User: What is the target, and where does the binder sit on it?

Expert: It is a Dabb family protein from an Acidimicrobiia bacterium. The binder, an antibody Fv, sits on a mostly helical surface with an adjoining loop. Every structure and binding outcome here comes from computation, not measurement.

User: The target sequence is: MIRHVVMFKFRDDADEAQRQAVHDAVATMPEATGVTEAYAIGPDLGLAEGNFDFAVVGDFADQEAYLTYRDHPEHKRIVFDIIRPAITDRAAIQFEIP

The starting heavy and light chains are: VH: EVQLQQSGPVLVKPGASVKISCKASGYTFTDYLMHWVRQSNGKSLEWIGRIQPGISITSYKHNFKDKASLTVDKSSSTAYMELHSLTSEDSAVYYCARSQFDYWGQGTTLTVSS VL: QAVVTQESALTTSPGETVTLTCRSSTGAVTEDNYPNWVQEKPDHLFTGLIAGTDDRVPGVPARFSGSLIGDKAALTITGAQTEDEAIYFCALEYDIHFVFGGGTKLTVL

Computed backbone of the complex, before any changes:
Amino acid sequence: MIRHVVMFKFRDDADEAQRQAVHDAVATMPEATGVTEAYAIGPDLGLAEGNFDFAVVGDFADQEAYLTYRDHPEHKRIVFDIIRPAITDRAAIQFEIP
Amino acid sequence: EVQLQQSGPVLVKPGASVKISCKASGYTFTDYLMHWVRQSNGKSLEWIGRIQPGISITSYKHNFKDKASLTVDKSSSTAYMELHSLTSEDSAVYYCARSQFDYWGQGTTLTVSS
Amino acid sequence: QAVVTQESALTTSPGETVTLTCRSSTGAVTEDNYPNWVQEKPDHLFTGLIAGTDDRVPGVPARFSGSLIGDKAALTITGAQTEDEAIYFCALEYDIHFVFGGGTKLTVL
């Protein structure tokens, strides 16, 4: 199983409506792609200074399932049209889990 | 079938303003960015800016932020670009292009002539 | 100001493989520049080919492929056809703005 983790920092000028649009768009990905085994998203809790602002964690049966998610037309649309305009930084990792 | 239908050619005098329309069909208008690009001087392309139609957030290339104003009408699935204080240097063909530059309008020729 | 540079002209023959390149004045082109390739045919007919480095737009022939080669974005036409004679533009994203290259005129003889 593959775990995908990505974190964003929002632009300083991204208002609440724009941040909510990112959340809502990412939330559609399990149903739109049909390849997620587990999926968890949300804003940072503000418990430590220097944290990123938003996280996405997705679990996939194998590498092919992850690539189907990544390359899905709806995933590409939300990345380009909704996420990229709202963020300054992104960090991501994919790793194997039992 | 995605289609972007632009308004017809415009001839105006220097100092005028014009508004160019781009009517979208064949997809959910509010789900995709709309870019505006112009082509002048032997085929060079300049990115002017973009708008997120769902929330009307705009971004402009620095040199166009006082020249262009991007708006949308969600009920008619139409994007607009208003161009201000026109000079002969603004004479070009203007295009709308959907997100990822995948589908383009047919272009709107703007001629600014005294 | 970032400058995006493309070959001004290339010539190929039907059936040959040709690669067009897209260079950034700011350094290596990466996925974060979101490279796009568009085709202009006569009378201002623009069609998107590649979005985000290697992602072929639906309906674009499989002979068109995008990649990163060294420090540049690349568009490869494998088995060029006479109908591929056109001008090809790349666009790179810097922050949230795009910059187009000057375009490559491809002649297929």

Numbering runs sequentially along each chain, without an antibody scheme. What touches what?

Expert: On the target, Lys76 pairs with light Asp55, Arg84 with light Glu93, and Arg11 with light Asp95. Heavy Asp31 and Tyr32 meet Arg77, while heavy Leu33 and Ser99 hydrogen-bond to Asp81. Both chains surround target Phe80 and Pro85, and heavy CDR2 reaches Gln18.

User: Is binding lower or higher after heavy Ser56Gly + light Ile96Asn?

Expert: Higher, by prediction, so this becomes the best design so far. In light CDR3, Asn96 still touches target Pro85 but gives up isoleucine's contact with Arg11. Heavy Leu33 gains Pro85, and heavy Gln52 gains a hydrogen bond to target Gln18. Heavy position 56 makes no lasting contact either way, though glycine may let CDR2 settle differently. Neither substitution can be credited alone.

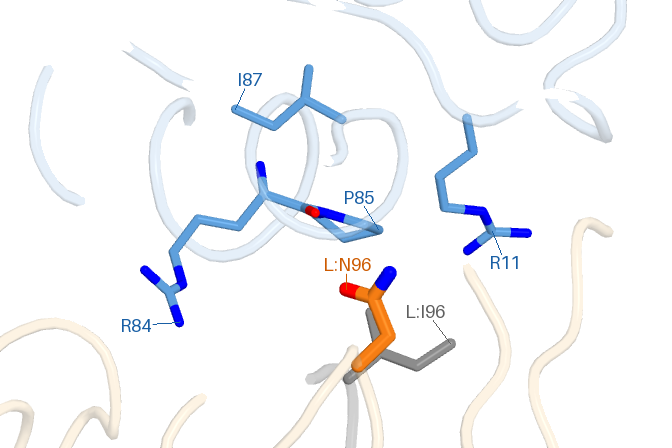
Light Ile96Asn near target Arg11, Arg84, Pro85 and Ile87, with the old side chain gray, the new one orange and the target blue. These views use one predicted model apiece and draw its polar contacts as dashes; the discussion ignores those that don't recur across predictions.

User: What happens to binding in the heavy Asp31Glu + Tyr32His + Ile55Asn + Ile57Trp mutant?

Expert: It is predicted to go down. Trp57 adds a hydrogen bond to target Gln18 and contact with Pro85, but Asn55 leaves Gln18 and only grazes Ala21. His32 still meets target Arg77, while Glu31 keeps only its backbone bond there. The newly gained heavy Leu33 and Gln52 contacts disappear, so the losses seem to outweigh what tryptophan adds.

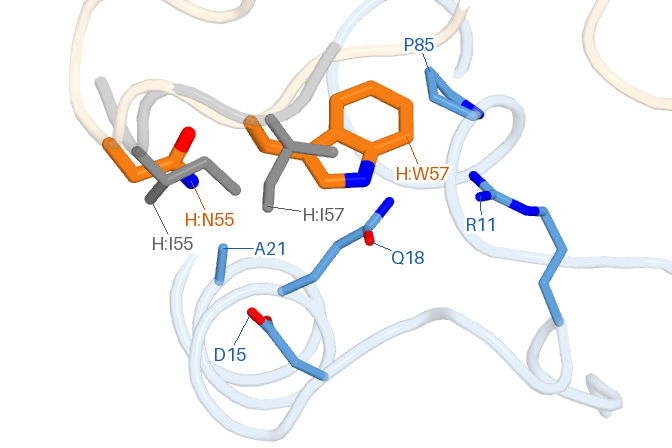
Heavy Ile57Trp and Ile55Asn near target Arg11, Gln18, Ala21 and Pro85.

User: How does the heavy Asp31Thr mutant compare with the best design so far?

Expert: It is expected to bind more weakly. This CDR1 position keeps its backbone hydrogen bond to target Arg77 but stops packing against it, and heavy Leu33 loses target Pro85. Aspartate's short, negative side chain probably suits the neighbouring arginine better.

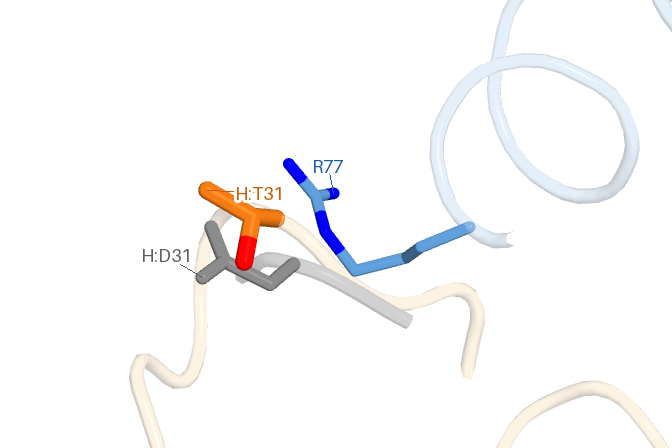
Heavy Asp31Thr beside target Arg77.

User: What does light Glu93Trp + Asn96Val do to affinity?

Expert: It sharply reduces predicted affinity, and no reliable bound structure emerges. In CDR3, Glu93 forms a salt bridge with target Arg84, and Asn96 touches Pro85. A bulky, neutral tryptophan cannot supply that charge pair, a plausible cause, although valine may contribute.

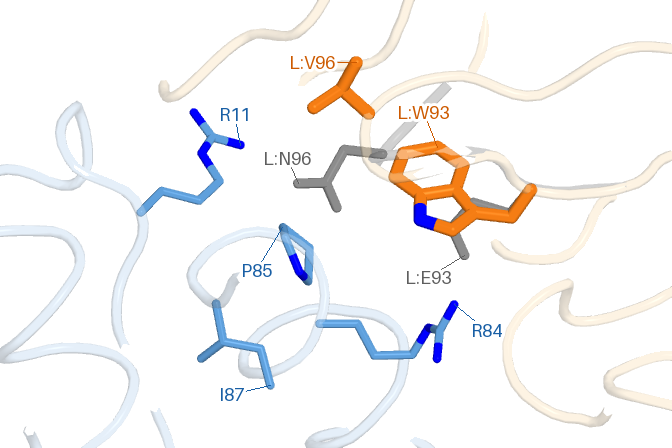
Light Glu93Trp + Asn96Val laid onto the earlier design's pose, near target Arg11, Arg84, Pro85 and Ile87.

User: Say the binder carries heavy Leu33Tyr + Gln52Lys + light Tyr34Asp + Glu93Asp. Gain, loss, or no real change?

Expert: A large predicted loss, with the binder's placement uncertain. Heavy Leu33 normally lies against target Phe80, Asp81 and Pro85, where tyrosine may be too big. Heavy Gln52 bonds to Gln18 and the Asp81 backbone. Light Tyr34 covers Phe80 and Arg84, and shortening light Glu93 could strain its bridge to Arg84. With so much disturbed, no single cause stands out.

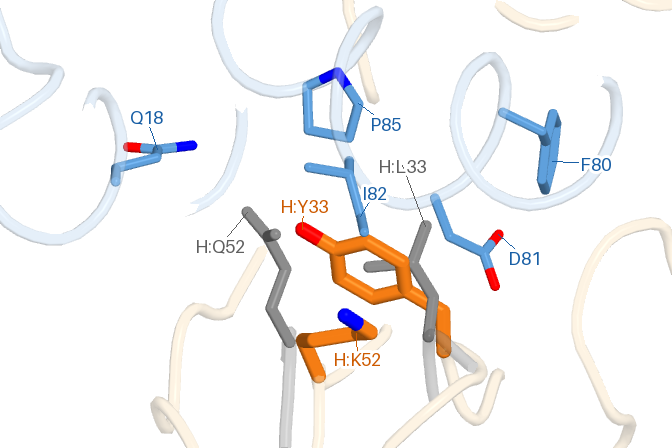
Heavy Leu33Tyr and Gln52Lys near target Gln18, Phe80, Asp81 and Pro85.

User: Is binding lower or higher after heavy Ile57Val + light Asp55Leu?

Expert: Lower in the model. Heavy Val57 touches target Gln18 as isoleucine does. Leu55, in light CDR2, still rests against target Lys76 but cannot form the salt bridge, and light Phe98 loses target Phe80. The missing charge is the likelier explanation, though it is not isolated.

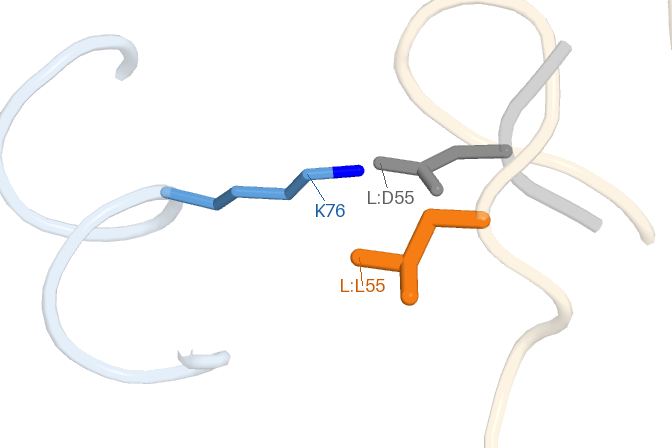
Light Asp55Leu beside target Lys76.

User: What happens with heavy Asp31Ser + light Asn96Lys?

Expert: Predicted binding falls steeply, leaving no trustworthy pose. Serine removes the negative charge beside target Arg77. Lysine replaces a neutral contact on target Pro85 with a positive charge near Arg11 and Arg84, where it may be repelled.

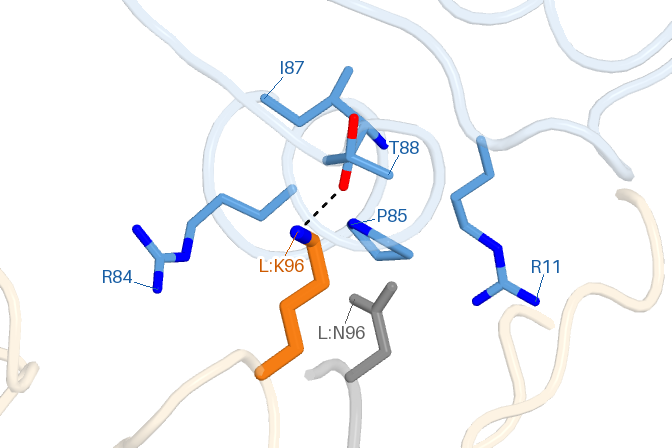
Light Asn96Lys near target Arg11, Arg84, Pro85 and Ile87.

User: How does heavy Ser99Val + light Asp32Glu compare with the best design so far?

Expert: It is predicted to bind far more weakly, without a dependable placement. Ser99, in heavy CDR3, hydrogen-bonds to target Asp81, and valine has no hydroxyl to do so. Asp32, in light CDR1, bonds to target Arg84 through its backbone, which glutamate could in principle preserve. That makes Ser99Val the stronger suspect.

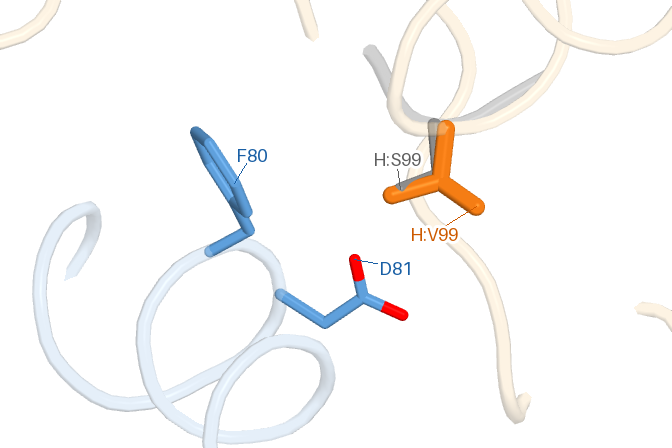
Heavy Ser99Val near target Phe80 and Asp81.

User: What does heavy Tyr32Asp + light Asp32Glu + Asp55Gly + Asn96Asp do to affinity?

Expert: It greatly lowers computed affinity, and the complex cannot be modelled with confidence. The substitutions remove the heavy-chain ring lying on target Arg77 and the salt bridge to Lys76, and alter the residues meeting Arg84 and Pro85. Heavy Asp32 may also clash in charge with target Asp81. Extra acids evidently do not guarantee a fit to this arginine-rich site.

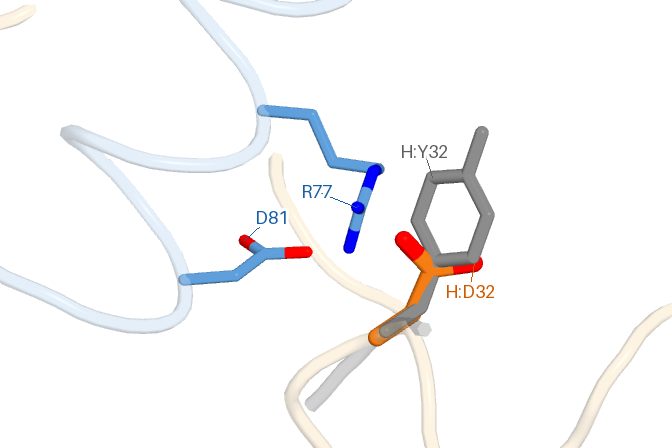
Heavy Tyr32Asp near target Arg77 and Asp81.

User: Suppose we use heavy Ser99Asp + light Phe98Asn. Gain, loss, or no real change?

Expert: A severe predicted loss, with no convincing bound arrangement. Aspartate puts a negative charge where serine bonds to target Asp81, inviting repulsion. In light CDR3, asparagine removes a hydrophobic partner of target Phe80. Either could be responsible.

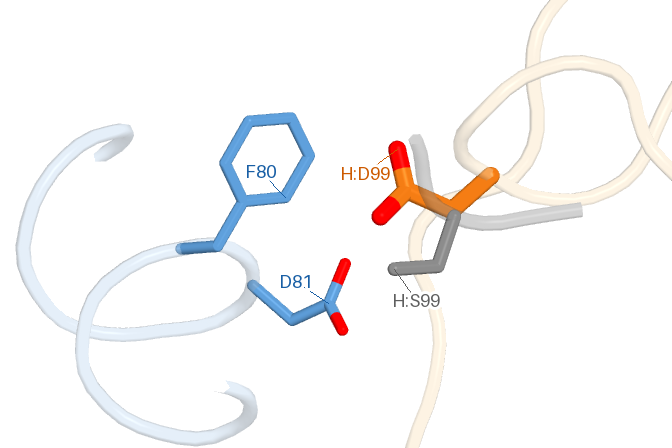
Heavy Ser99Asp near target Phe80 and Asp81.

User: Is binding lower or higher after heavy Tyr32Lys + light Asp32Gly?

Expert: Much lower, the prediction says, and the pose is unresolved. Lysine replaces the ring against target Arg77 with a like charge. Glycine retains a backbone that could bond to target Arg84, but may loosen light CDR1. Their effects cannot be separated.

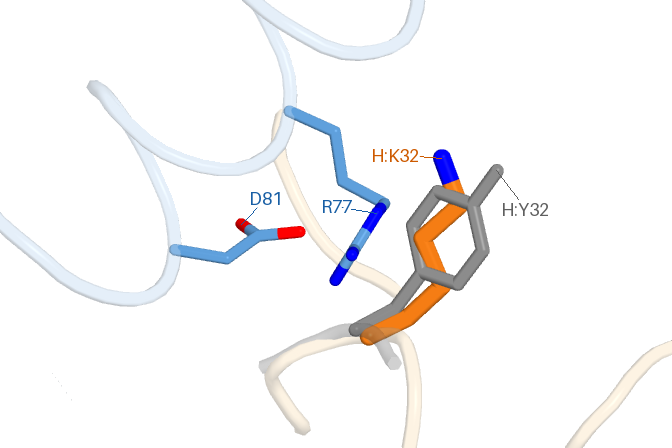
Heavy Tyr32Lys near target Arg77 and Asp81.

User: What happens to binding in the heavy Ile57Lys mutant?

Expert: It is predicted to rise substantially, making this the best design so far. Lysine keeps the contact with target Gln18, and its long side chain reaches the loop to hydrogen-bond with the Asp13 backbone. Heavy Ile55 also picks up target Ala17. Heavy Gln52 loses its bonds to Gln18 and Asp81, so the added reach appears to more than compensate.

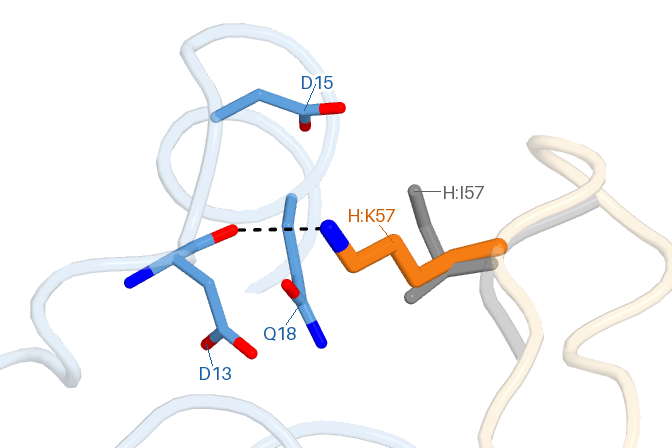
Heavy Ile57Lys near target Asp13, Asp15 and Gln18.

User: How does heavy Gln52Met compare with that design?

Expert: It is expected to bind more weakly. Gln52 now only brushes the target, and methionine does pack against Gln18. However, heavy Leu33 loses its backbone bond to target Asp81, heavy Ile55 loses Ala17, and light Asn96 loses a bond to the Pro85 backbone. The new contact seems to come at its neighbours' expense.

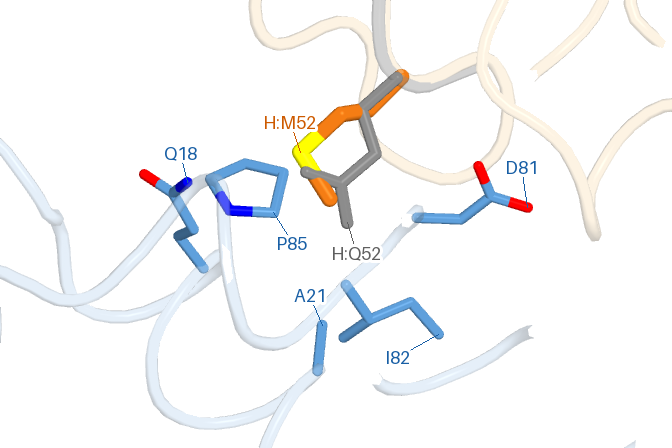
Heavy Gln52Met near target Gln18, Ala21, Asp81, Ile82 and Pro85.

User: What does heavy Asp31Tyr + Ile55Tyr + light Tyr34Phe + Phe98Met do to affinity?

Expert: It leaves predicted affinity about the same, so the Lys57 design stays. Heavy Tyr55 trades target Ala17 for Ala21 and bonds to the Ile82 backbone. Light Phe34 adds target Lys76 and Val79, light Met98 keeps Phe80, and light Gly52 and Asp54 engage Lys76. Against that, heavy Tyr31 keeps only its backbone bond to Arg77, heavy Arg50 leaves Pro85, and light Asp95 and Asn96 leave Arg11. Gains and losses apparently cancel.

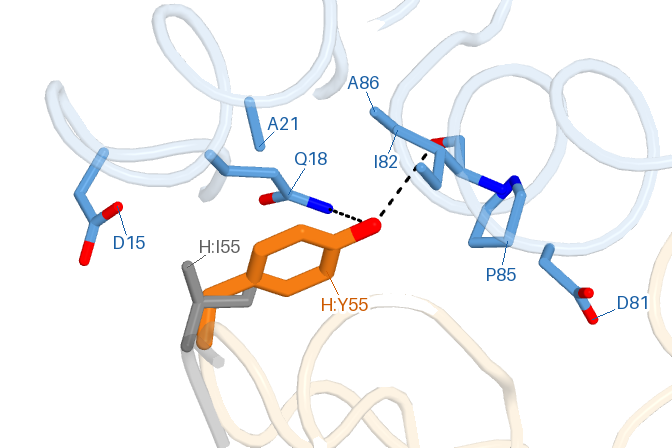
Heavy Ile55Tyr, with the old binder laid onto the new pose, near target Gln18, Ala21 and Ile82.

User: Say the binder takes heavy Ile55Leu + Lys57Leu + light Tyr34Asp + Asp95Glu. Gain, loss, or no real change?

Expert: A predicted gain, and all four are kept. Heavy Leu55 touches target Val22 and bonds to Gln18 through its own backbone. Heavy Leu57 gives up the Asp13 bond but nestles among Arg11, Ala14, Gln18 and Ala86, so a positive charge is not essential there. Heavy Thr58 gains a backbone bond to Arg11, Gln52 regains the Asp81 backbone, and Asp31 forms a salt bridge with Arg77.

The light chain gives ground: Asp34 keeps target Phe80 but not Arg84, Glu95 loses the Arg11 bridge, and Asn96 leaves Arg11 and Pro85. A closer heavy CDR2 fit plausibly drives the gain, though no substitution is isolated.

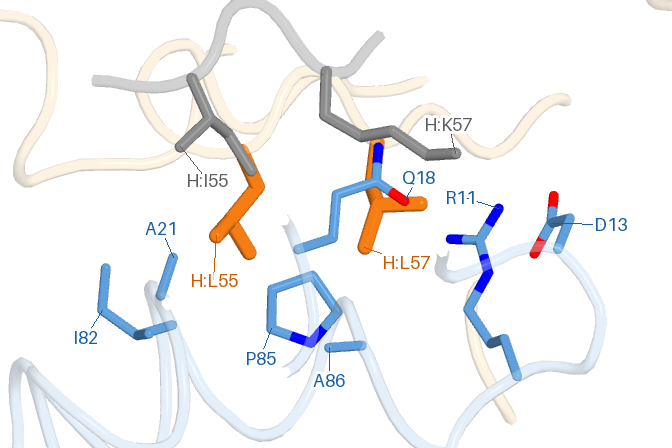
Heavy Lys57Leu and Ile55Leu near target Arg11, Asp13, Gln18 and Ala86.

User: Which design is best overall?

Expert: That one, with a confidently modelled interface and far better predicted binding than the start. It carries heavy Ile55Leu + Ser56Gly + Ile57Leu + light Tyr34Asp + Asp95Glu + Ile96Asn.

Its sequences are: VH: EVQLQQSGPVLVKPGASVKISCKASGYTFTDYLMHWVRQSNGKSLEWIGRIQPGLGLTSYKHNFKDKASLTVDKSSSTAYMELHSLTSEDSAVYYCARSQFDYWGQGTTLTVSS VL: QAVVTQESALTTSPGETVTLTCRSSTGAVTEDNDPNWVQEKPDHLFTGLIAGTDDRVPGVPARFSGSLIGDKAALTITGAQTEDEAIYFCALEYENHFVFGGGTKLTVL

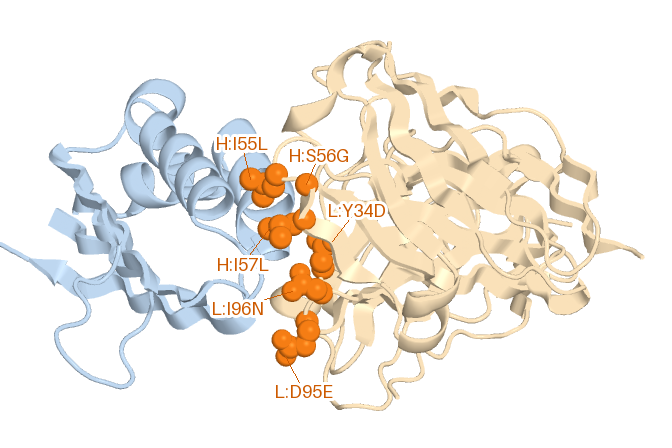
The whole final complex, with the target pale blue, the binder pale orange and side chains that differ from the start as orange spheres.

User: What does this target want from a binder?

Expert: The predictions favor acids facing its positive residues: light Asp55 for Lys76, light Glu93 for Arg84 and heavy Asp31 for Arg77, with heavy Tyr32's ring alongside. They favor a small hydrogen-bond donor, heavy Ser99, at target Asp81, and hydrophobic cover from heavy Leu33 and light Phe98 around Phe80 and Pro85. Heavy CDR2 offers the clearest room for improvement, with lysine at 57 reaching the target loop, or leucines at 55 and 57 fitting around Gln18.

They disfavor removing the Lys76 or Arg84 salt bridges, placing acids beside Asp81, and placing lysine at heavy 32 or light 96, near the target's arginines. Most of these warnings come from combined substitutions, so they apply less certainly to each residue alone.